# Reading a nanobody interface with MobA, substitution by substitution

The target is molybdopterin-guanine dinucleotide biosynthesis protein MobA from Anaerolinea sp.: MTAQRPETAVTFNEWLERLAALLPGDSPNAATPREQAAILDLARVAAHTSERIAAPISAFLVGVAYASLPPDKRAEQIGELVRTLEQESLA

The starting binder is a 118-residue nanobody: QVQLQESGGGLVQAGGSLRLSCAASGSTSRIFETGWYRQAPGKEREFVAAIFYNGITDYADSVKGRFTISRDNAKNTVYLQMNSLKPEDTAVYYCAVSLRAKGDPDYWGQGTQVTVSS

Co-folded model of the target and the binder:
């Protein structure tokens, strides 16, 4: 046990479930797996193009901007935004 | 352009296991999502499982705990390990790839038959 990495208190999915239960609104909350993948892709581009702190702020701004969309549309719009941002970075 | 080749289908007794493979070739560096879908005779095609570029997975409720999707990036191959198979799992299984974060895939394989006998 002496060389083990620190253990996390909860799994990622358990964490998201706990957080969602504390938020207002009906279940299910939060990101579907496709939305999670798209948000993490945005975070990657933000951190690599700018600074690490840009990742959570970008995720928040996008979450607010697309709050009224259904989950599958939200994932799609995030993905298209990422592609636009990546094209601009390569220019 | 992505080409998909499925393999691993066949006949198996209920309670048995099969592993399906989906080998991707062509322009594979932009794959956002690889998924497995299935279609039983007389039924609509349904989602089974997906793996995203960053390793996140998703499963239909009917297969959770029994099926596991995984990926070998060196081989550009996605696998579906199907355990505890039931006659209800009998279907043609299709591999599909999306290049974007949306629910309708861009490329489809030809399908592989899985038959589970009771």
């Amino acid at each position: 046990m002496t060389a083990q990495r620190p253990e996390t208190a909860v799994t990622f999915n358990e964490w998201l479930e706990r957080l969602a239960a504390l938020l207002p609104g009906d279940s299910p909350n939060a990101a579907t797996p496709r939305e999670q993948a798209a948000i993490l892709d945005l975070a990657r581009v933000a951190a690599h193009t700018s600074e690490r702190i840009a990742a959570p702020i970008s995720a928040f701004l996008v979450g607010v901007a697309y709050a009224s969309l259904p989950p599958d549309k939200r994932a799609e719009q995030i993905g298209e935004l990422v592609r636009t941002l990546e094209q601009e970075s390569l220019a | 352009q992505v080409q998909l080749q499925e393999s691993g289908g066949g006949l198996v007794q209920a309670g048995g296991s099969l592993r399906l493979s989906c080998a991707a070739s062509g322009s594979t560096s932009r794959i956002f999502e690889t998924g497995w879908y299935r279609q039983a005779p007389g039924k609509e095609r349904e989602f089974v499982a997906a793996i995203f570029y960053n390793g996140i997975t998703d499963y239909a409720d009917s297969v959770k705990g029994r099926f596991t999707i995984s990926r070998d990036n060196a081989k550009n191959t996605v696998y579906l390990q199907m355990n505890s198979l039931k006659p209800e799992d009998t279907a043609v299984y299709y591999c599909a790839v999306s290049l974007r974060a949306k629910g309708d895939p861009d490329y489809w394989g030809q399908g592989t038959q899985v038959t589970v006998s009771s």

Numbering runs sequentially along each chain, without an antibody scheme. All structures and binding outcomes here come from computation, not measurement.

The site is helical. The binder's CDR1 and CDR2 loops cover the target from Pro33 to Asp41, where binder Glu33 forms a salt bridge with target Arg34. CDR1 also reaches target Glu86, while CDR3 meets Glu76, Glu80 and Arg83. Each design modifies the baseline, the best binder so far, and is compared with it.

## 1. p.Asp58Glu and p.Lys102Val

Binder Asp58 rests against target Pro33, and binder Lys102 against target Glu76. These substitutions are expected to weaken binding greatly. No reliable binding pose emerges, though removing a positive charge beside a glutamate may contribute.

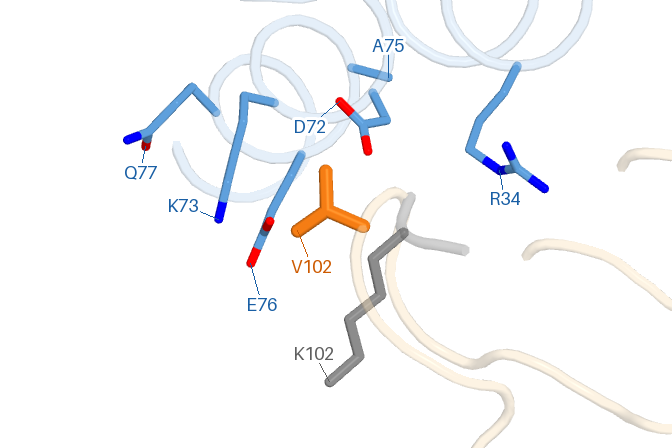
The p.Lys102Val variant overlaid on the baseline pose, with the old side chain gray, the new one orange, and target residues including Arg34, Asp72 and Glu76 blue. These views use one predicted model apiece and draw its polar contacts as dashes; the text counts only contacts that most of the models share.

## 2. p.Asp58Gln and p.Leu99Met

Binder Asp58 contacts target Pro33, while binder Leu99 only grazes target Arg83. Predicted status of the pair: affinity diminished versus the baseline. The binder's placement is uncertain, and the modest original contacts do not explain the loss.

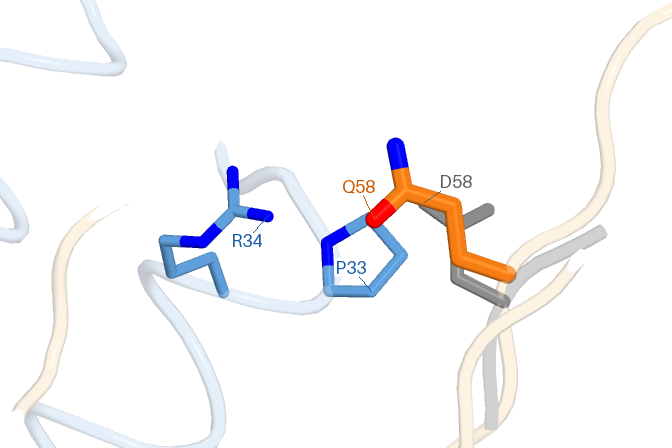
The p.Asp58Gln substitution with target Pro33 and Arg34.

## 3. p.Phe52Val and p.Thr57Glu

In CDR2, Phe52 covers target Pro33, Arg34 and Ala37, and Thr57 brushes Pro33. For the binder carrying both substitutions, predicted association is strongly disfavored relative to the baseline. New contacts cannot be assigned, but valine may be too small to replace the ring.

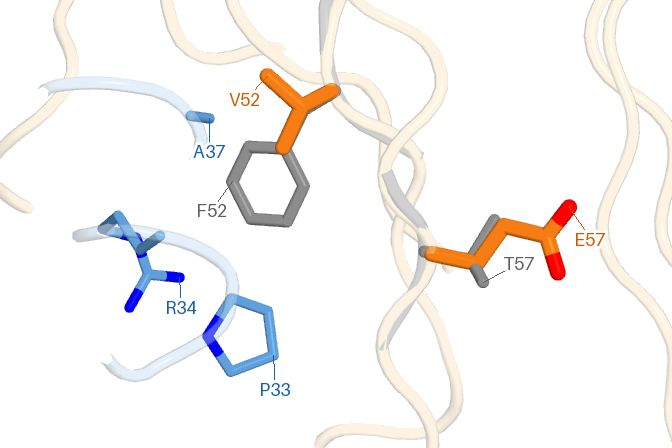
The p.Phe52Val and p.Thr57Glu substitutions overlaid on the baseline pose, with target Pro33, Arg34 and Ala37.

## 4. p.Arg30Thr and p.Phe52Asp

Binder Arg30 forms a salt bridge with target Glu86, and binder Phe52 lies over target Pro33, Arg34 and Ala37. The pair is expected to weaken binding sharply. No dependable pose results; losing the bridge and putting charge on a largely nonpolar patch could both matter.

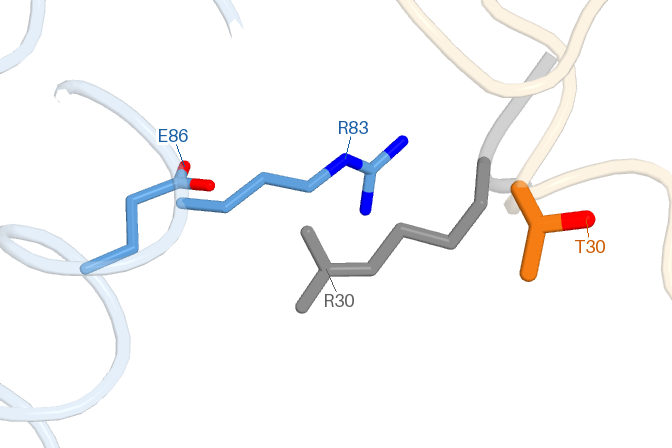
The p.Arg30Thr substitution overlaid on the baseline pose, with target Arg83 and Glu86.

## 5. p.Arg30Ile and p.Phe32Gln

In CDR1, Arg30 pairs with target Glu86, and Phe32 sits on target Ala37 and Ala38. Predicted status of this design: affinity greatly diminished versus the baseline. Its geometry is unresolved, but isoleucine cannot form a salt bridge, and polar glutamine probably suits the alanines poorly.

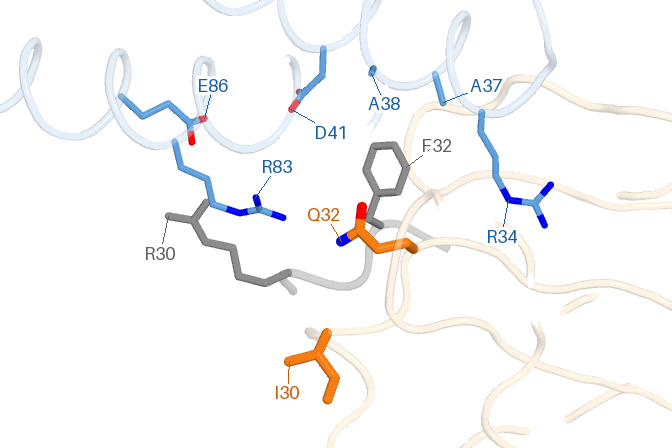
The p.Arg30Ile and p.Phe32Gln substitutions with target Ala37, Ala38 and Glu86.

## 6. p.Arg100Asp and p.Ala101Tyr

Binder Arg100 bridges to target Glu80 while lying against the like-charged Arg83. Binder Ala101 shares a backbone hydrogen bond with target Glu76. With both replaced, modelled association is disfavored relative to the baseline. The pose is uncertain; aspartate might repel Glu80, or tyrosine might crowd the loop.

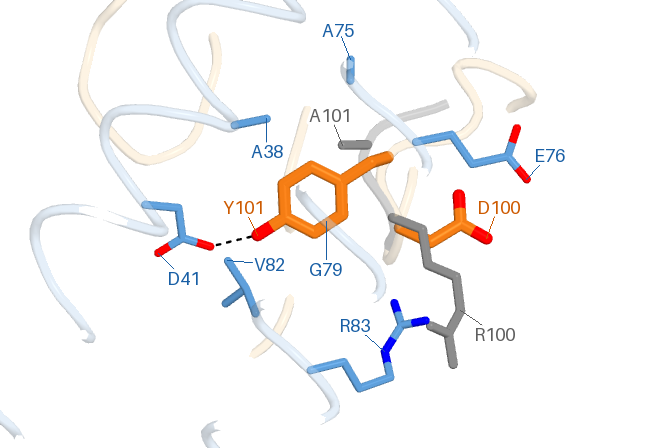
The p.Arg100Asp and p.Ala101Tyr substitutions with target Glu76, Gly79 and Arg83.

## 7. p.Arg100Ser and p.Lys102His

In CDR3, Arg100 contacts target Glu80 and Arg83, and Lys102 meets target Glu76. These substitutions are expected to weaken binding substantially. The binder cannot be placed reliably, perhaps because the loop loses both reach and positive charge near the glutamates.

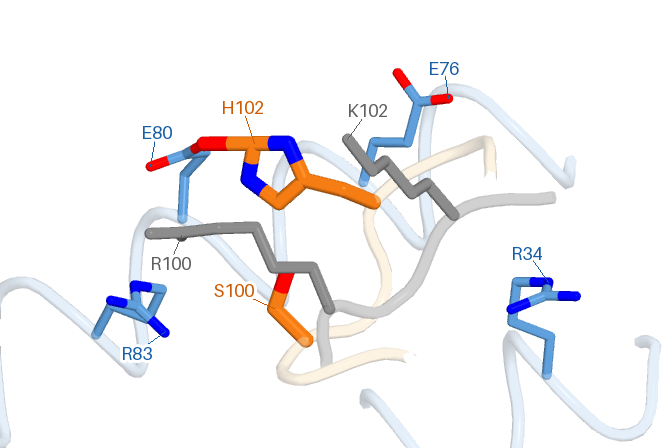
The p.Arg100Ser and p.Lys102His substitutions with target Glu76, Glu80 and Arg83.

## 8. p.Phe32Trp and p.Asn54Ser

Binder Phe32 covers target Ala37 and Ala38, and binder Asn54 also touches Ala37. Predicted status of the pair: affinity roughly retained, so the baseline stays. Trp32 keeps both alanine contacts and adds target Arg34, while Ser54 meets target Leu40. Another aromatic ring seems acceptable at position 32, although the changed contacts bring no net gain.

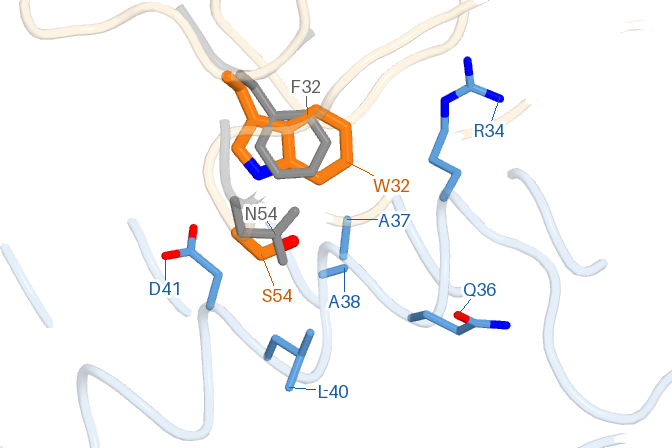
The p.Phe32Trp and p.Asn54Ser substitutions with target Arg34, Ala37, Ala38 and Leu40.

## 9. p.Phe32Val and p.Leu99Ser

Binder Phe32 lies on target Ala37 and Ala38; binder Leu99 skims target Arg83. For the binder carrying this pair, computed association is heavily disfavored relative to the baseline. No trustworthy pose emerges. Hydrophobicity without bulk may be insufficient at position 32, though the serine could also be responsible.

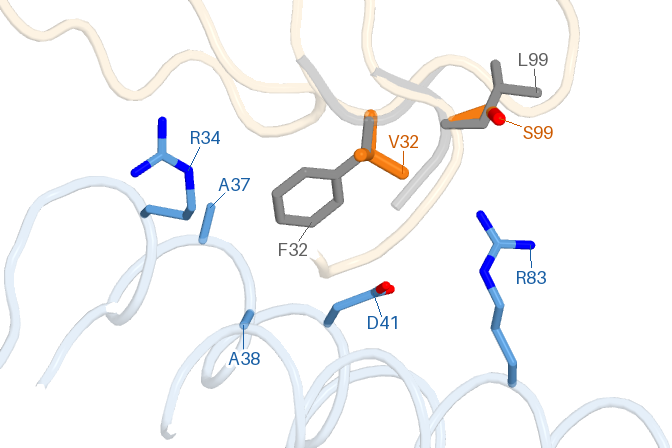
The p.Phe32Val and p.Leu99Ser substitutions overlaid on the baseline pose, with target Ala37, Ala38 and Arg83.

## 10. p.Leu99Thr and p.Ala101Leu

Binder Leu99 has little contact with target Arg83, and binder Ala101 bonds backbone to backbone with target Glu76. The substitutions are expected to weaken binding severely. With no reliable pose, the cause is unclear, although leucine may not fit where alanine does.

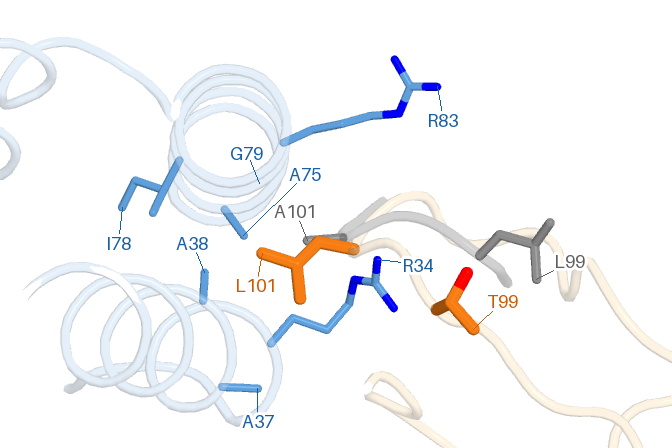
The p.Leu99Thr and p.Ala101Leu substitutions with target Ala38, Ala75 and Arg83.

## 11. p.Arg100Tyr

Binder Arg100 pairs with target Glu80 but sits close to the positive Arg83. Predicted status of p.Arg100Tyr: affinity improved over the baseline. This design becomes the new baseline.

Tyr100 lies across target Gly79, Val82 and Arg83 and hydrogen-bonds to Glu86. Binder Arg30 gains a salt bridge with target Asp41, though it nears Arg44, and binder Phe32 also reaches Asp41. Better packing and relief of repulsion at Arg83 probably outweigh losing the Glu80 bridge and binder Ala101's backbone bond.

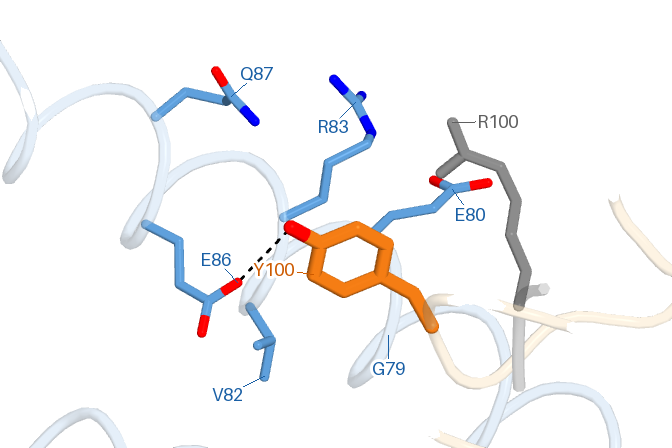
The p.Arg100Tyr substitution with target Gly79, Val82, Arg83 and Glu86.

## 12. p.Arg30Ser and p.Gly103Phe

Binder Arg30 now bridges target Asp41 and Glu86, while binder Gly103 grazes target Glu76. For this design, predicted association is disfavored relative to the baseline.

Phe103 touches target Asp72, but Ser30 has no stable partner. Binder Phe32 loses target Asp41, binder Tyr100 loses target Val82, and binder Tyr53 loses a hydrogen bond to the target's Leu40 backbone. The missing salt bridges plausibly contribute.

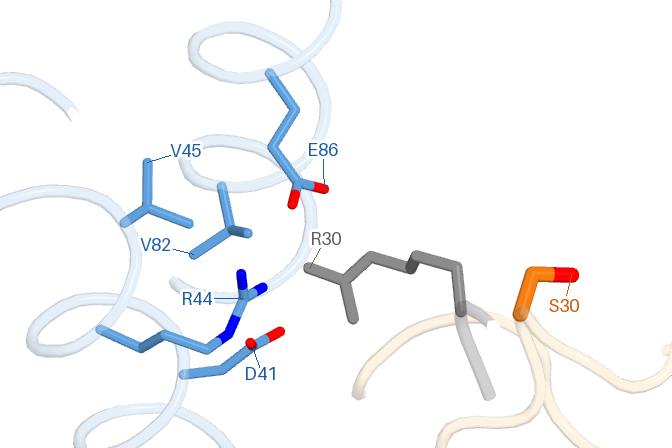
The p.Arg30Ser substitution with target Asp41, Arg44 and Glu86.

## 13. p.Phe52Asp and p.Ile56Tyr

In CDR2, Phe52 covers target Pro33, Arg34 and Ala37, and Ile56 touches target Pro33 and Gln36. The pair is expected to weaken binding greatly. The pose is unresolved, as in design 4, which shares p.Phe52Asp. That suggests the ring matters, but neither design isolates it.

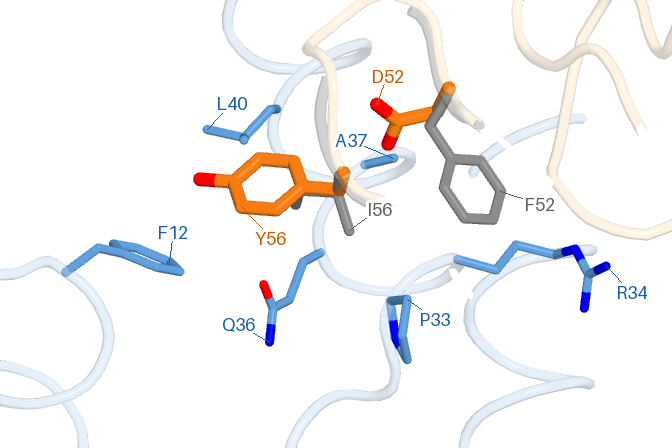
The p.Phe52Asp and p.Ile56Tyr substitutions overlaid on the baseline pose, with target Pro33, Gln36 and Ala37.

## 14. p.Phe52Met and p.Asp58Ser

Binder Phe52 and Asp58 both meet target Pro33, with the ring extending to Arg34 and Ala37. Predicted status of the pair: affinity diminished versus the baseline. Placement is uncertain, but the loss is milder than in the other Phe52 designs, so methionine's nonpolar bulk may partly replace the ring.

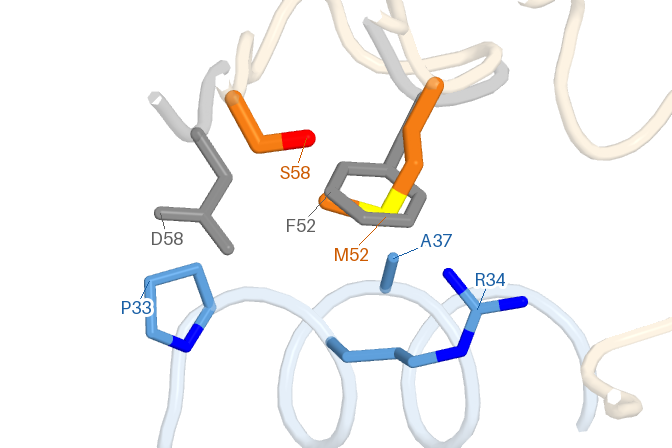
The p.Phe52Met and p.Asp58Ser substitutions with target Pro33, Arg34 and Ala37.

## 15. p.Phe32Lys

Binder Phe32 now spans target Arg34, Ala37, Ala38 and Asp41. For the binder carrying p.Phe32Lys, modelled association is strongly disfavored relative to the baseline. No convincing pose remains, and here one substitution is responsible. Lysine probably sacrifices broad ring packing while placing charge against the alanines and near Arg34.

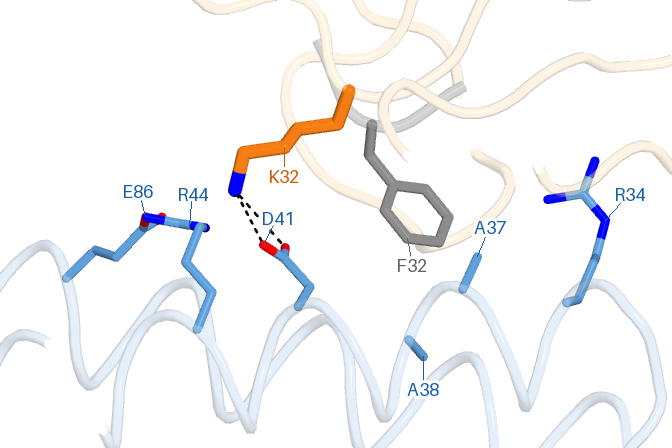
The p.Phe32Lys substitution with target Arg34, Ala37, Ala38 and Asp41.

## 16. p.Tyr53Phe and p.Gly103Asp

Binder Tyr53 rests on target Ala37, Leu40 and Asp41, hydrogen-bonding to the backbone of the latter two. Binder Gly103 brushes target Glu76. The pair is expected to improve binding, and both substitutions enter the baseline.

Phe53 keeps the packing without the hydroxyl. Asp103 forms a salt bridge with target Arg34, despite the nearby target Asp72. Binder Lys102 gains a backbone hydrogen bond to Arg34, and binder Asn54 reaches Leu40. Engaging Arg34 may explain the gain, but neither substitution can take sole credit.

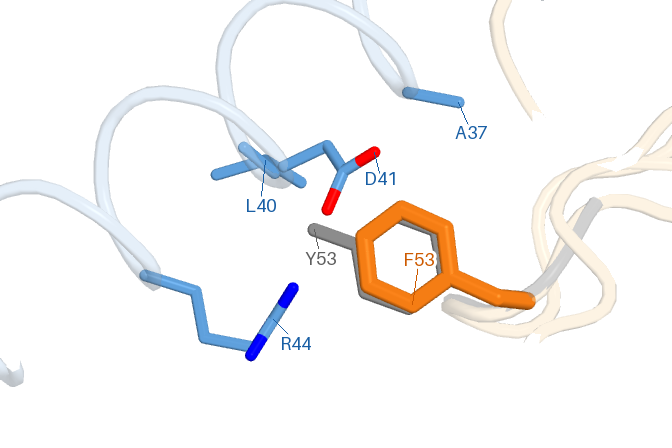
The p.Tyr53Phe substitution with target Ala37, Leu40 and Asp41.

## 17. p.Arg30Ser

Binder Arg30 pairs with target Asp41 and Glu86, close to target Arg44. Predicted status of p.Arg30Ser: affinity diminished versus the baseline. Ser30 makes no lasting contact, suggesting that arginine's salt bridges are worth more than any repulsion from Arg44 costs.

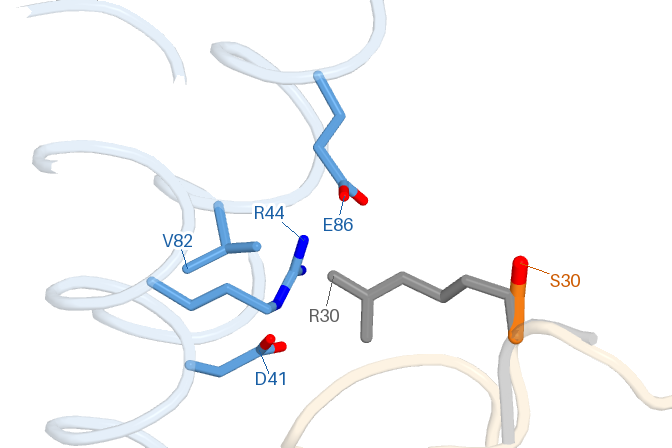
The p.Arg30Ser substitution with target Asp41, Arg44 and Glu86.

## 18. p.Tyr100Asn

Binder Tyr100 covers target Gly79, Val82, Arg83 and Glu86, hydrogen-bonding to Glu86. For the binder carrying p.Tyr100Asn, computed association is disfavored relative to the baseline.

Asn100 touches Gly79 and Arg83 and bonds to the Gly79 backbone. Binder Ile56, Leu99 and Ala101 gain contacts, but binder Arg30 loses target Asp41, and binder Phe32 loses target Arg34 and Asp41. The smaller amide apparently cannot replace the ring's reach.

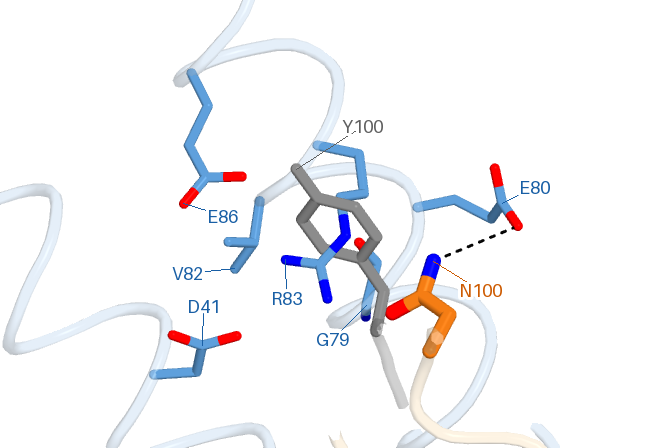
The p.Tyr100Asn substitution with target Gly79, Val82, Arg83 and Glu86.

## 19. p.Arg30Asp

Binder Arg30 links the target's acidic Asp41 and Glu86, beside Arg44. The substitution is expected to weaken binding. Asp30 finds no steady partner, even in Arg44, probably because it is short and faces carboxylates of its own charge.

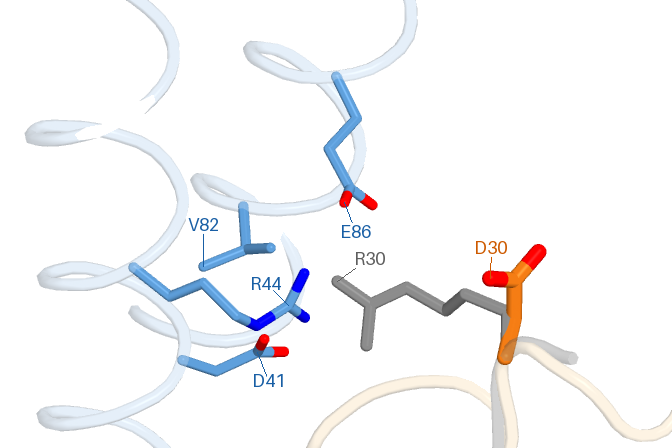
The p.Arg30Asp substitution with target Asp41, Arg44 and Glu86.

## What this target wants from a binder

The best binder is design 16, carrying p.Tyr53Phe, p.Arg100Tyr and p.Gly103Asp: QVQLQESGGGLVQAGGSLRLSCAASGSTSRIFETGWYRQAPGKEREFVAAIFFNGITDYADSVKGRFTISRDNAKNTVYLQMNSLKPEDTAVYYCAVSLYAKDDPDYWGQGTQVTVSS

It is predicted to bind far better than the starting nanobody, with moderate confidence in the modelled interface.

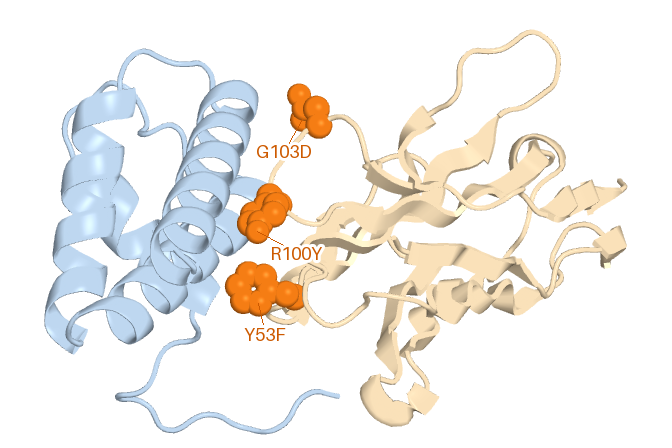
The final complex, with the target pale blue, the binder pale orange, and side chains that differ from the start as orange spheres.

The predictions favor aromatic rings over the target's small helical residues. Binder position 32 suits phenylalanine, or apparently tryptophan, against target Ala37 and Ala38. Position 100 suits tyrosine, which covers target Gly79, Val82 and Arg83 and bonds to Glu86. Binder Phe52 over target Pro33 also appears important, although that evidence comes only from paired substitutions.

Around these rings, the predictions favor matched charges: binder Arg30 reaching target Asp41 and Glu86, and binder Glu33 and Asp103 meeting target Arg34. Glu33 is never varied, and Asp103 is supported only together with binder Phe53.

The changes to avoid, on these predictions, are short side chains at position 30, small or charged replacements for the rings at 32 and 52, and small polar residues at 100. Designs altering positions 58, 99, 101 or 102 also fare worse, but always with a second substitution, so their individual needs remain open.